A nanobody against 7,8-dihydroneopterin aldolase

The target is 7,8-dihydroneopterin aldolase, an enzyme of folate biosynthesis, and the binder is a nanobody of 115 residues.

Target sequence: MDIVYIRDLRIDTIIGIYDWEREVRQTVSIDLEMATDIRQAAATDDIQYALNYKAVSKRLISYVENRNALLVETLAEELAALIREEFQVPWLRLRLSKPGAVRGSRDVGLIIERGTKPAQASSE

Starting design: QLQLVESGGGLVQAGGSMRLSCAASRYIGDLIVGWHRQAPGKQRELVAIIYKDSTSYADSVKGRFTISRDNTKNTVYLQMNSLKVEDTAVYYCAAIDFEDREEYWGQGTQVTVSS

Folding the sequences together gives this model.
Amino acid sequence: MDIVYIRDLRIDTIIGIYDWEREVRQTVSIDLEMATDIRQAAATDDIQYALNYKAVSKRLISYVENRNALLVETLAEELAALIREEFQVPWLRLRLSKPGAVRGSRDVGLIIERGTKPAQASSE
Amino acid sequence: QLQLVESGGGLVQAGGSMRLSCAASRYIGDLIVGWHRQAPGKQRELVAIIYKDSTSYADSVKGRFTISRDNTKNTVYLQMNSLKVEDTAVYYCAAIDFEDREEYWGQGTQVTVSS
């Protein structure tokens, strides 16, 4: 199973359940791992067979900036479903976090895995 | 748990200035902190909010009030200038911690602006 990944994609959004906290934008960070098979792109040297992580990044940014979700759980589920469906990703692992949300921490957030990992090719 | 204690309220004449302090029982640099107020017979309203480098203000106080913080003192301030009679209210400090998603409130401090 090959992985295409994005790390620490930072996006400012409105998030939280209290109406007054929604008067400031908060930075969230996304780490995303997407199952793929790079072999056809590599064999052909043709970008049309490669997972378009630039398009994935743009889609994530546009959605998160405008979604204004209440819960990070809701945002994470919606992002996972969106990427799996629109980019035909069979399995992904998503970390959605708030950088520096706790003193001394790098970030605080959640990790979800969605979909079914493709069968691994035998190494022998 | 978080404890918040407001201070600095009192009586002031219209056009005057006053500074409120909100002392927290622990580090505040990772919290969303807001000053709210409740005038007699009115609902509580957000006045100013600070989170990291971001601030926002109610339209009724923009240009007159400034929220700031000192992380070394675990204190958030509300500088109130050009005070008006309609600024008369109990002012509350509130904070939200991402870790526990709880809303924490101080006991409030009275600000009275006389004409």
């Amino acid at each position: 199973m090959d992985i295409v990944y994005i790390r620490d994609l930072r996006i400012d959004t409105i998030i939280g359940i209290y109406d007054w906290e929604r008067e400031v934008r908060q930075t969230v960070s996304i780490d995303l791992e997407m199952a793929t098979d790079i072999r056809q792109a590599a064999a052909t040297d043709d970008i049309q067979y490669a997972l378009n992580y630039k398009a994935v990044s743009k889609r994530l940014i546009s959605y998160v900036e405008n979604r204004n979700a209440l819960l990070v759980e809701t945002l994470a589920e919606e992002l996972a479903a969106l990427i799996r469906e629109e980019f035909q990703v069979p399995w992904l692992r998503l970390r959605l976090s708030k950088p520096g949300a706790v003193r001394g921490s790098r970030d605080v957030g959640l990790i979800i895995e969605r979909g079914t990992k493709p069968a691994q090719a035998s190494s022998e | 748990q978080l404890q918040l204690v407001e201070s600095g309220g009192g009586l002031v004449q219209a056009g005057g200035s006053m500074r409120l302090s909100c002392a927290a029982s622990r580090y505040i640099g990772d919290l969303i902190v807001g000053w709210h107020r409740q005038a007699p017979g009115k609902q509580r309203e957000l006045v100013a909010i600070i989170y990291k480098d971001s601030t926002s203000y109610a339209d009724s106080v923009k240009g007159r009030f400034t929220i700031s913080r000192d992380n070394t003192k675990n204190t958030v301030y509300l500088q109130m200038n050009s005070l008006k009679v309609e600024d008369t209210a109990v002012y509350y400090c509130a904070a939200i911690d991402f870790e526990d998603r709880e809303e924490y409130w101080g006991q409030g401090t009275q600000v009275t602006v006389s004409s």

All structures and outcomes here are computed, so each verdict describes the predicted quality of an interface and rests on no experiment. Residues are numbered sequentially along each chain, not by an antibody scheme.

The starting design gathers around W20, a tryptophan in a helix of the target. Binder residues I32 of CDR1, I49 of CDR2, A94 and I96 of CDR3, and H36 and L46 of the framework all lie against it, while binder E103 forms a hydrogen bond to it. CDR2 also covers target E23, V24 and Q26. CDR3 extends across target Y18, E73, K98 and V108, and CDR1 meets the target loop that carries A101, V102 and R103. Each candidate is made from the working design, meaning the best so far, and is compared with it. Substitutions always refer to the binder.

1. The first candidate carries T55N in CDR2, where the threonine only grazes target V24. The substitution is predicted to be tolerated, with no clear gain, and the working design stays as it is. The asparagine makes no lasting contact with the target, which suggests that the original touch contributes little.

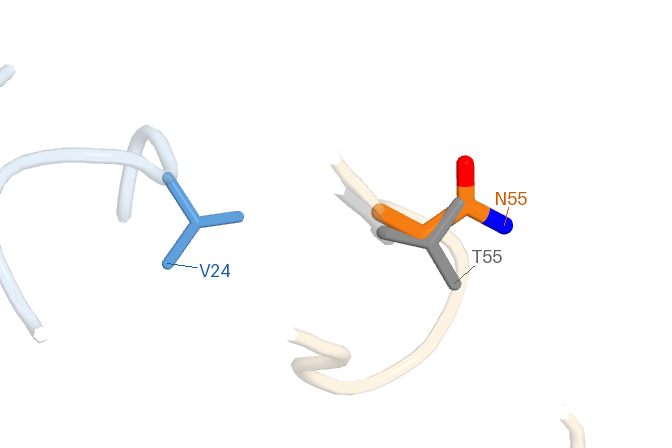
T55N is shown beside target V24, with the old side chain in gray, the new one in orange and the target in blue. The close-ups each come from a single predicted structure, whose polar contacts are dashed; only those that persist from model to model count as bonds in the text.

2. E103D shortens the CDR3 glutamate that rests against target Y18 and hydrogen-bonds to target W20. This is predicted to be severely damaging, and the glutamate stays. The candidate cannot be placed reliably on the target, so its contacts are unknown. Since aspartate keeps the charge but is a methylene shorter, reach probably matters here.

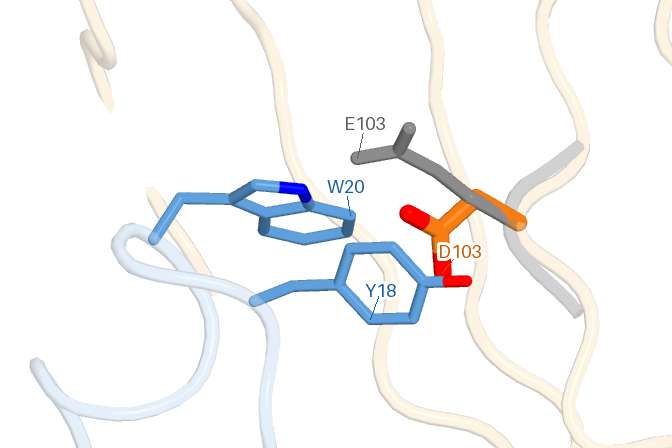
E103D is shown with target Y18 and W20, the candidate overlaid on the working design's pose.

3. E103V puts a branched hydrocarbon in place of the same glutamate, the partner of target Y18 and W20. It is predicted to be damaging and is set aside. No dependable binding arrangement emerges. Valine's side chain is short and cannot accept a hydrogen bond from a tryptophan ring, and either shortcoming could account for the loss.

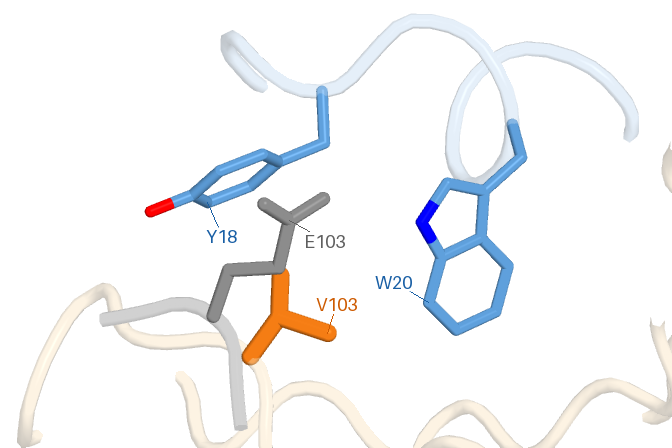
E103V is shown with target Y18 and W20.

4. I96V+R101G alters CDR3 in two places. Binder I96 lies against target Y18, W20 and E21, while binder R101 forms a salt bridge with target E73 and a hydrogen bond from its own backbone to target Y18. The pair is predicted to be severely damaging, and neither substitution is kept. The binder's placement becomes uncertain. Reduced packing, a lost charge pair and a more flexible loop are all plausible causes, but this candidate cannot separate them.

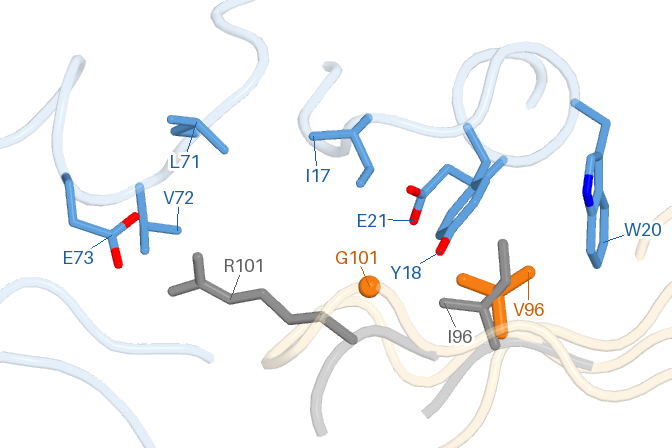
I96V+R101G is overlaid on the working design's pose, with target residues including Y18, W20, E21 and E73.

5. E102T replaces a CDR3 glutamate that just brushes target Y18. The predicted effect is neutral, leaving the working design unchanged. Threonine brushes the same ring just as lightly, so the negative charge at this position appears dispensable.

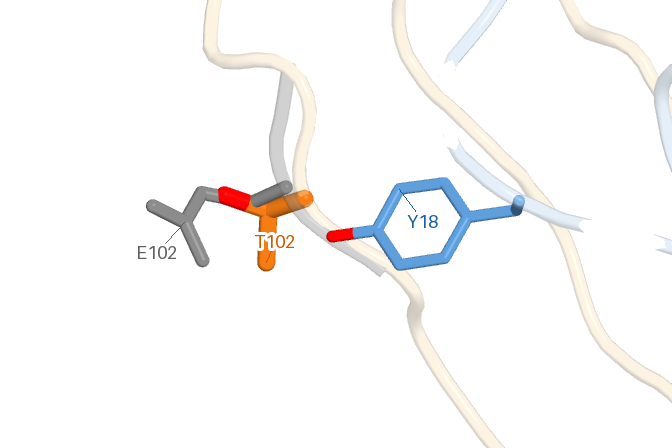
E102T is shown next to target Y18.

6. E102D keeps that charge on a shorter side chain, at the same glancing contact with target Y18. It is predicted to be tolerated, but offers no advantage and is not adopted. The contact remains marginal. The shortening that costs so much at binder position 103 is harmless one residue away, probably because there is no hydrogen bond to the target to preserve.

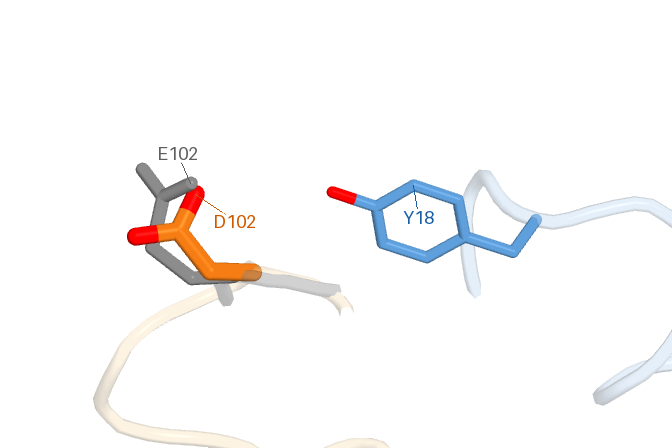
E102D is shown next to target Y18.

7. I96V alone trims a carbon from the isoleucine that meets target Y18, W20 and E21. The prediction is that this is tolerated, and the working design retains isoleucine. Valine reaches the same target residues, so a slightly smaller aliphatic group seems sufficient. The loss in candidate 4 therefore points to R101G or to the combination.

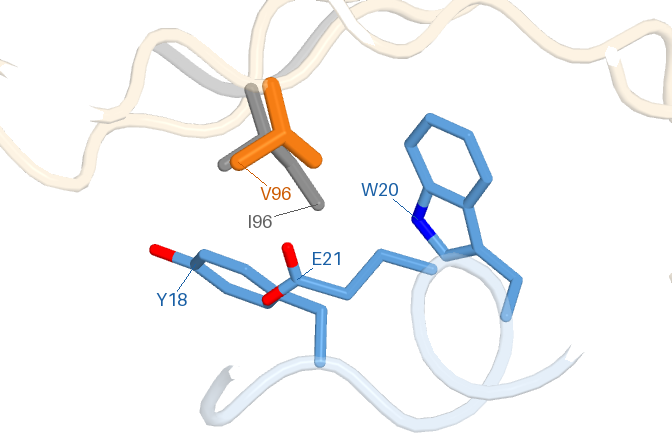
I96V is shown among target Y18, W20 and E21.

8. I32Y introduces an aromatic ring in CDR1, where the isoleucine sits against target W20, E21 and Q26. The substitution is predicted to be highly damaging and is dropped. There is no trustworthy model of the bound candidate. A likely explanation is that tyrosine is too large for a space bounded by the target helix and the other binder side chains around it.

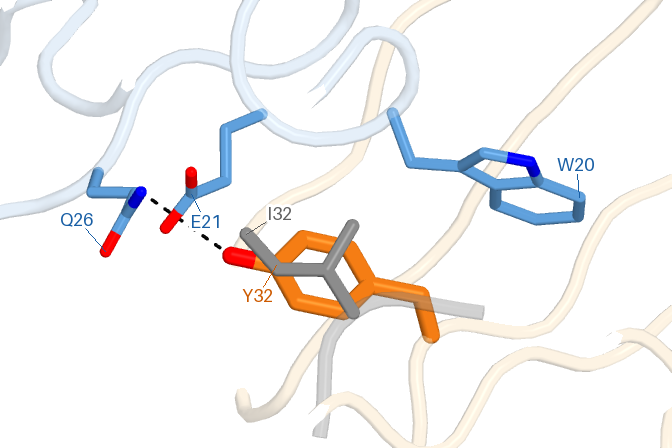
I32Y is shown with target W20, E21 and Q26.

9. S54Q lengthens a CDR2 serine that scarcely reaches target V24 and R25. It is predicted to be advantageous, and this candidate becomes the working design. The glutamine lies along target V24 and hydrogen-bonds to the backbone of target R25, so its added length probably lets it engage a loop that serine only approaches. The wider interface shifts too. Binder I32 gains contact with target V24, binder F98 meets target I15, and binder Y51 forms a hydrogen bond to target K98. In exchange, binder I49 leaves target E21, and binder D30 and K52 lose their hydrogen bonds to the target backbone at R103 and P99, respectively. The benefit may reflect this whole adjustment.

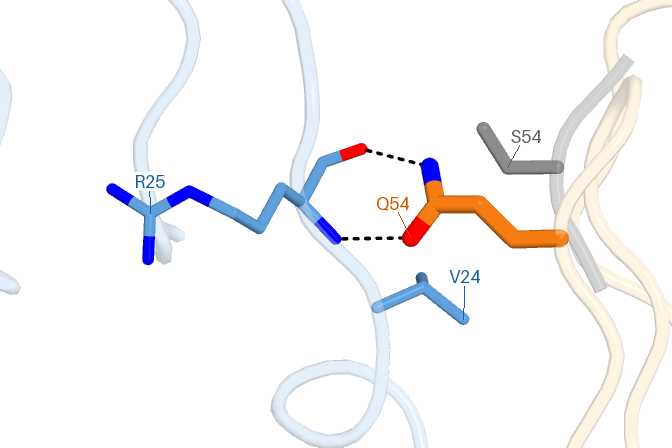
S54Q is shown beside target V24 and R25.

10. E103W places a large aromatic side chain where the binder's glutamate engages target Y18 and W20. The result is predicted to be severely damaging, so glutamate remains. The candidate finds no well-defined position on the target. Tryptophan may crowd the site, and it shares a plausible defect with aspartate and valine: none can place a hydrogen-bond acceptor as far out as glutamate does.

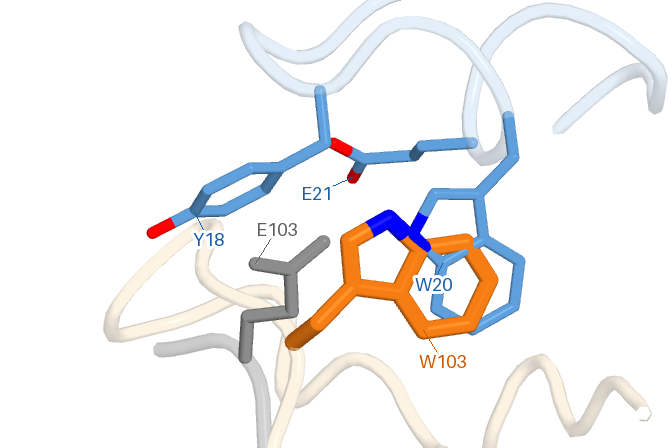
E103W is overlaid on the working design's pose, with target Y18, W20 and E21.

11. G29D+E99V changes CDR1 and CDR3 together. Binder G29 has no persistent target contact, while binder E99, in the current working design, hydrogen-bonds to target S105 and touches target V108. Together the substitutions are predicted to be advantageous, and both are carried forward. The new valine nestles against target A101, V102 and V108, whereas the aspartate finds no steady partner. Matching a nonpolar side chain to a nonpolar patch is a reasonable explanation, although neither substitution is tested alone and the credit cannot be assigned.

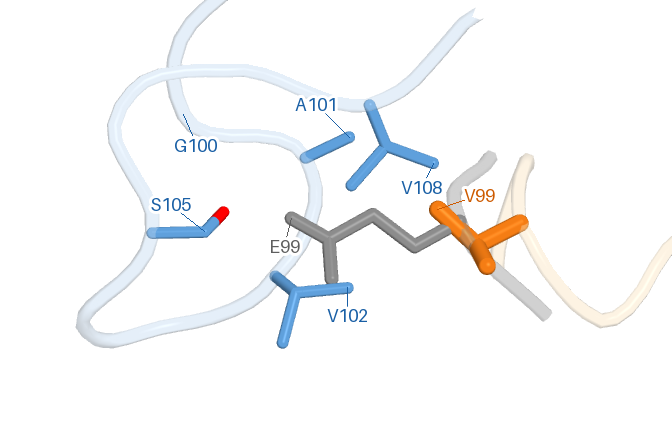
E99V is shown with target G100, A101, V102, S105 and V108.

12. D30T replaces a CDR1 aspartate that by now only skims target G100 and A101. Predicted to be advantageous, it joins the working design. The threonine fits against target A101 and R103, and the neighboring binder D29 now forms a salt bridge with target R103. The gain may come both from threonine's compact, partly nonpolar shape and from this new charge pair. A residue with no partner in one design can thus acquire one when its neighbor changes.

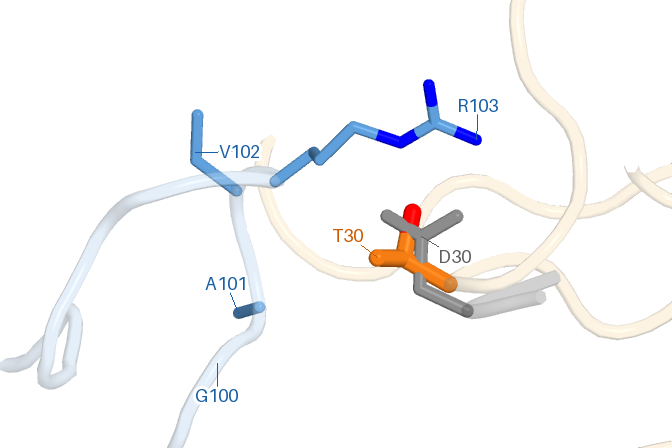
D30T is shown along the target loop from G100 to R103.

13. T30M+F98Q exchanges that threonine, which contacts target A101 and R103, and the CDR3 phenylalanine that lies against target I15, V72 and K98. The combination is predicted to be damaging and is not retained. Methionine keeps contact with target A101 but loses target R103. Glutamine touches target Q26 and hydrogen-bonds through its backbone to target K98, without reproducing the ring's packing. Binder Y51 also loses its hydrogen bond to target K98, while binder L46 and I49 gain contact with target E23. The new contacts apparently fail to repay the lost ones, though either substitution or both could be responsible.

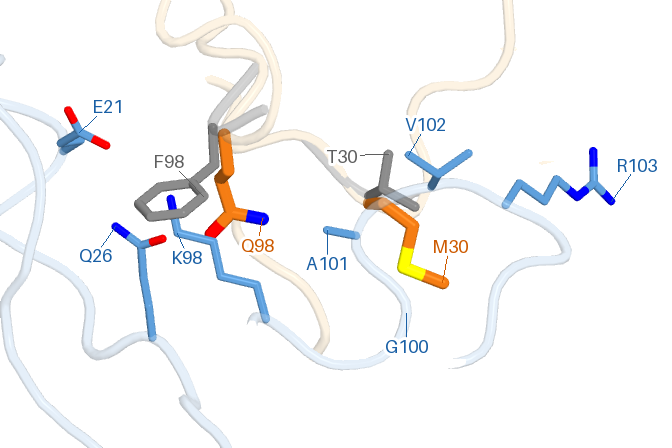
T30M+F98Q is shown with target residues including Q26, K98, A101 and R103.

14. E102V brings a nonpolar side chain to the position where glutamate grazes target Y18. It is predicted to be tolerated, with no change to the working design. Valine makes the same faint contact, and binder T30 loses its packing against target A101 at no evident cost. With threonine, aspartate and valine all neutral, binder position 102 appears peripheral to recognition.

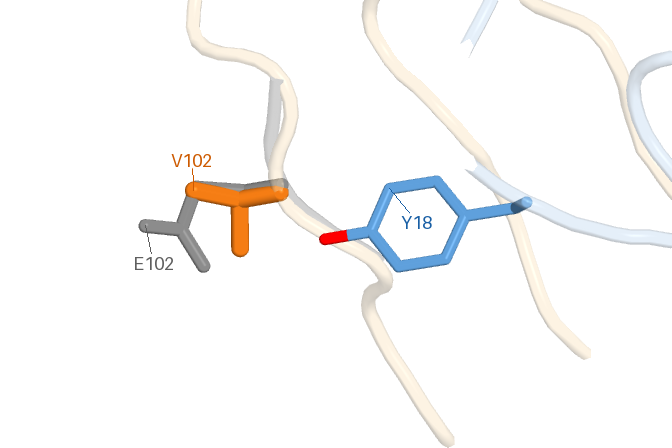
E102V is shown next to target Y18.

15. Y51Q replaces the CDR2 tyrosine that covers target V24 and Q26 and hydrogen-bonds to target K98. The change is predicted to be damaging, and tyrosine is kept. Glutamine makes only glancing contact with target V24, R25, Q26 and K98. Binder I32 parts from target V24 and binder F98 from target I15, although binder L46 gains contact with target E23. The rigid ring probably supplies a packing surface while holding its hydroxyl in position, a double role that a flexible amide fills poorly.

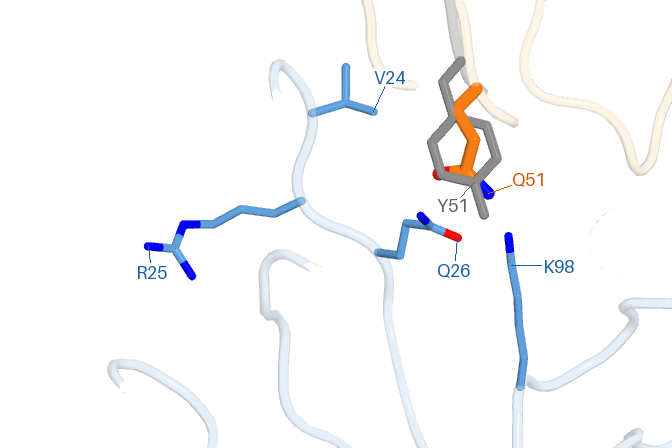
Y51Q is shown with target V24, R25, Q26 and K98.

16. R101G alone removes the CDR3 arginine that pairs with target E73 and bonds through its backbone to target Y18. This is predicted to be damaging, so the arginine stays. Glycine preserves the backbone hydrogen bond, but the salt bridge disappears. Binder T30 also loses contact with target R103 and gains a hydrogen bond to the backbone of target A101. The missing charge pair, perhaps with a looser loop, is the likely cause. The loss is smaller than in candidate 4, but the working designs differ, so the gap cannot simply be attributed to I96V.

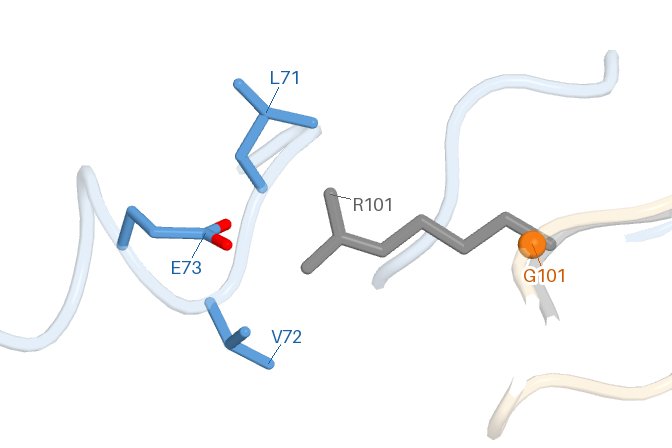
R101G is shown with target L71, V72 and E73.

The best design overall is candidate 12, which carries G29D+D30T+S54Q+E99V relative to the start. Its interface is modelled with confidence and is predicted to be far better than the starting one.

Final design: QLQLVESGGGLVQAGGSMRLSCAASRYIDTLIVGWHRQAPGKQRELVAIIYKDQTSYADSVKGRFTISRDNTKNTVYLQMNSLKVEDTAVYYCAAIDFVDREEYWGQGTQVTVSS

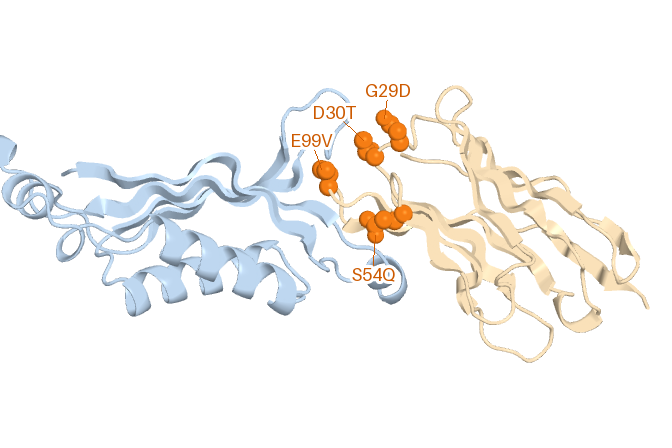
The final complex is shown with the target in pale blue, the binder in pale orange and the side chains that differ from the start as orange spheres.

The predictions favor a binder that surrounds target W20 and Y18 with closely fitting side chains. At binder position 103 they prefer glutamate, apparently for both its length and its hydrogen bond. Position 32 suits isoleucine far better than tyrosine, and position 96 accepts isoleucine or valine. Binder H36, L46, I49 and A94 complete the enclosure of the tryptophan, though no candidate varies them.

Around this center, the predictions favor binder Y51 to span target V24, Q26 and K98, binder Q54 to reach the backbone of target R25, and binder R101 to pair with target E73. At the target loop around A101 and R103, they prefer threonine to aspartate at binder position 30. An acidic binder D29 facing target R103, a nonpolar binder V99 against target A101, V102 and V108, and an aromatic binder F98 against target I15, V72 and K98 also belong to the favored pattern, although each is varied only as part of a pair.

Binder positions 55 and 102 appear to leave room for variation. What the predictions disfavor is shortening E103 or making it hydrophobic, placing a bulky ring at position 32, trading the ring of Y51 for a flexible amide, and stripping the side chain from R101.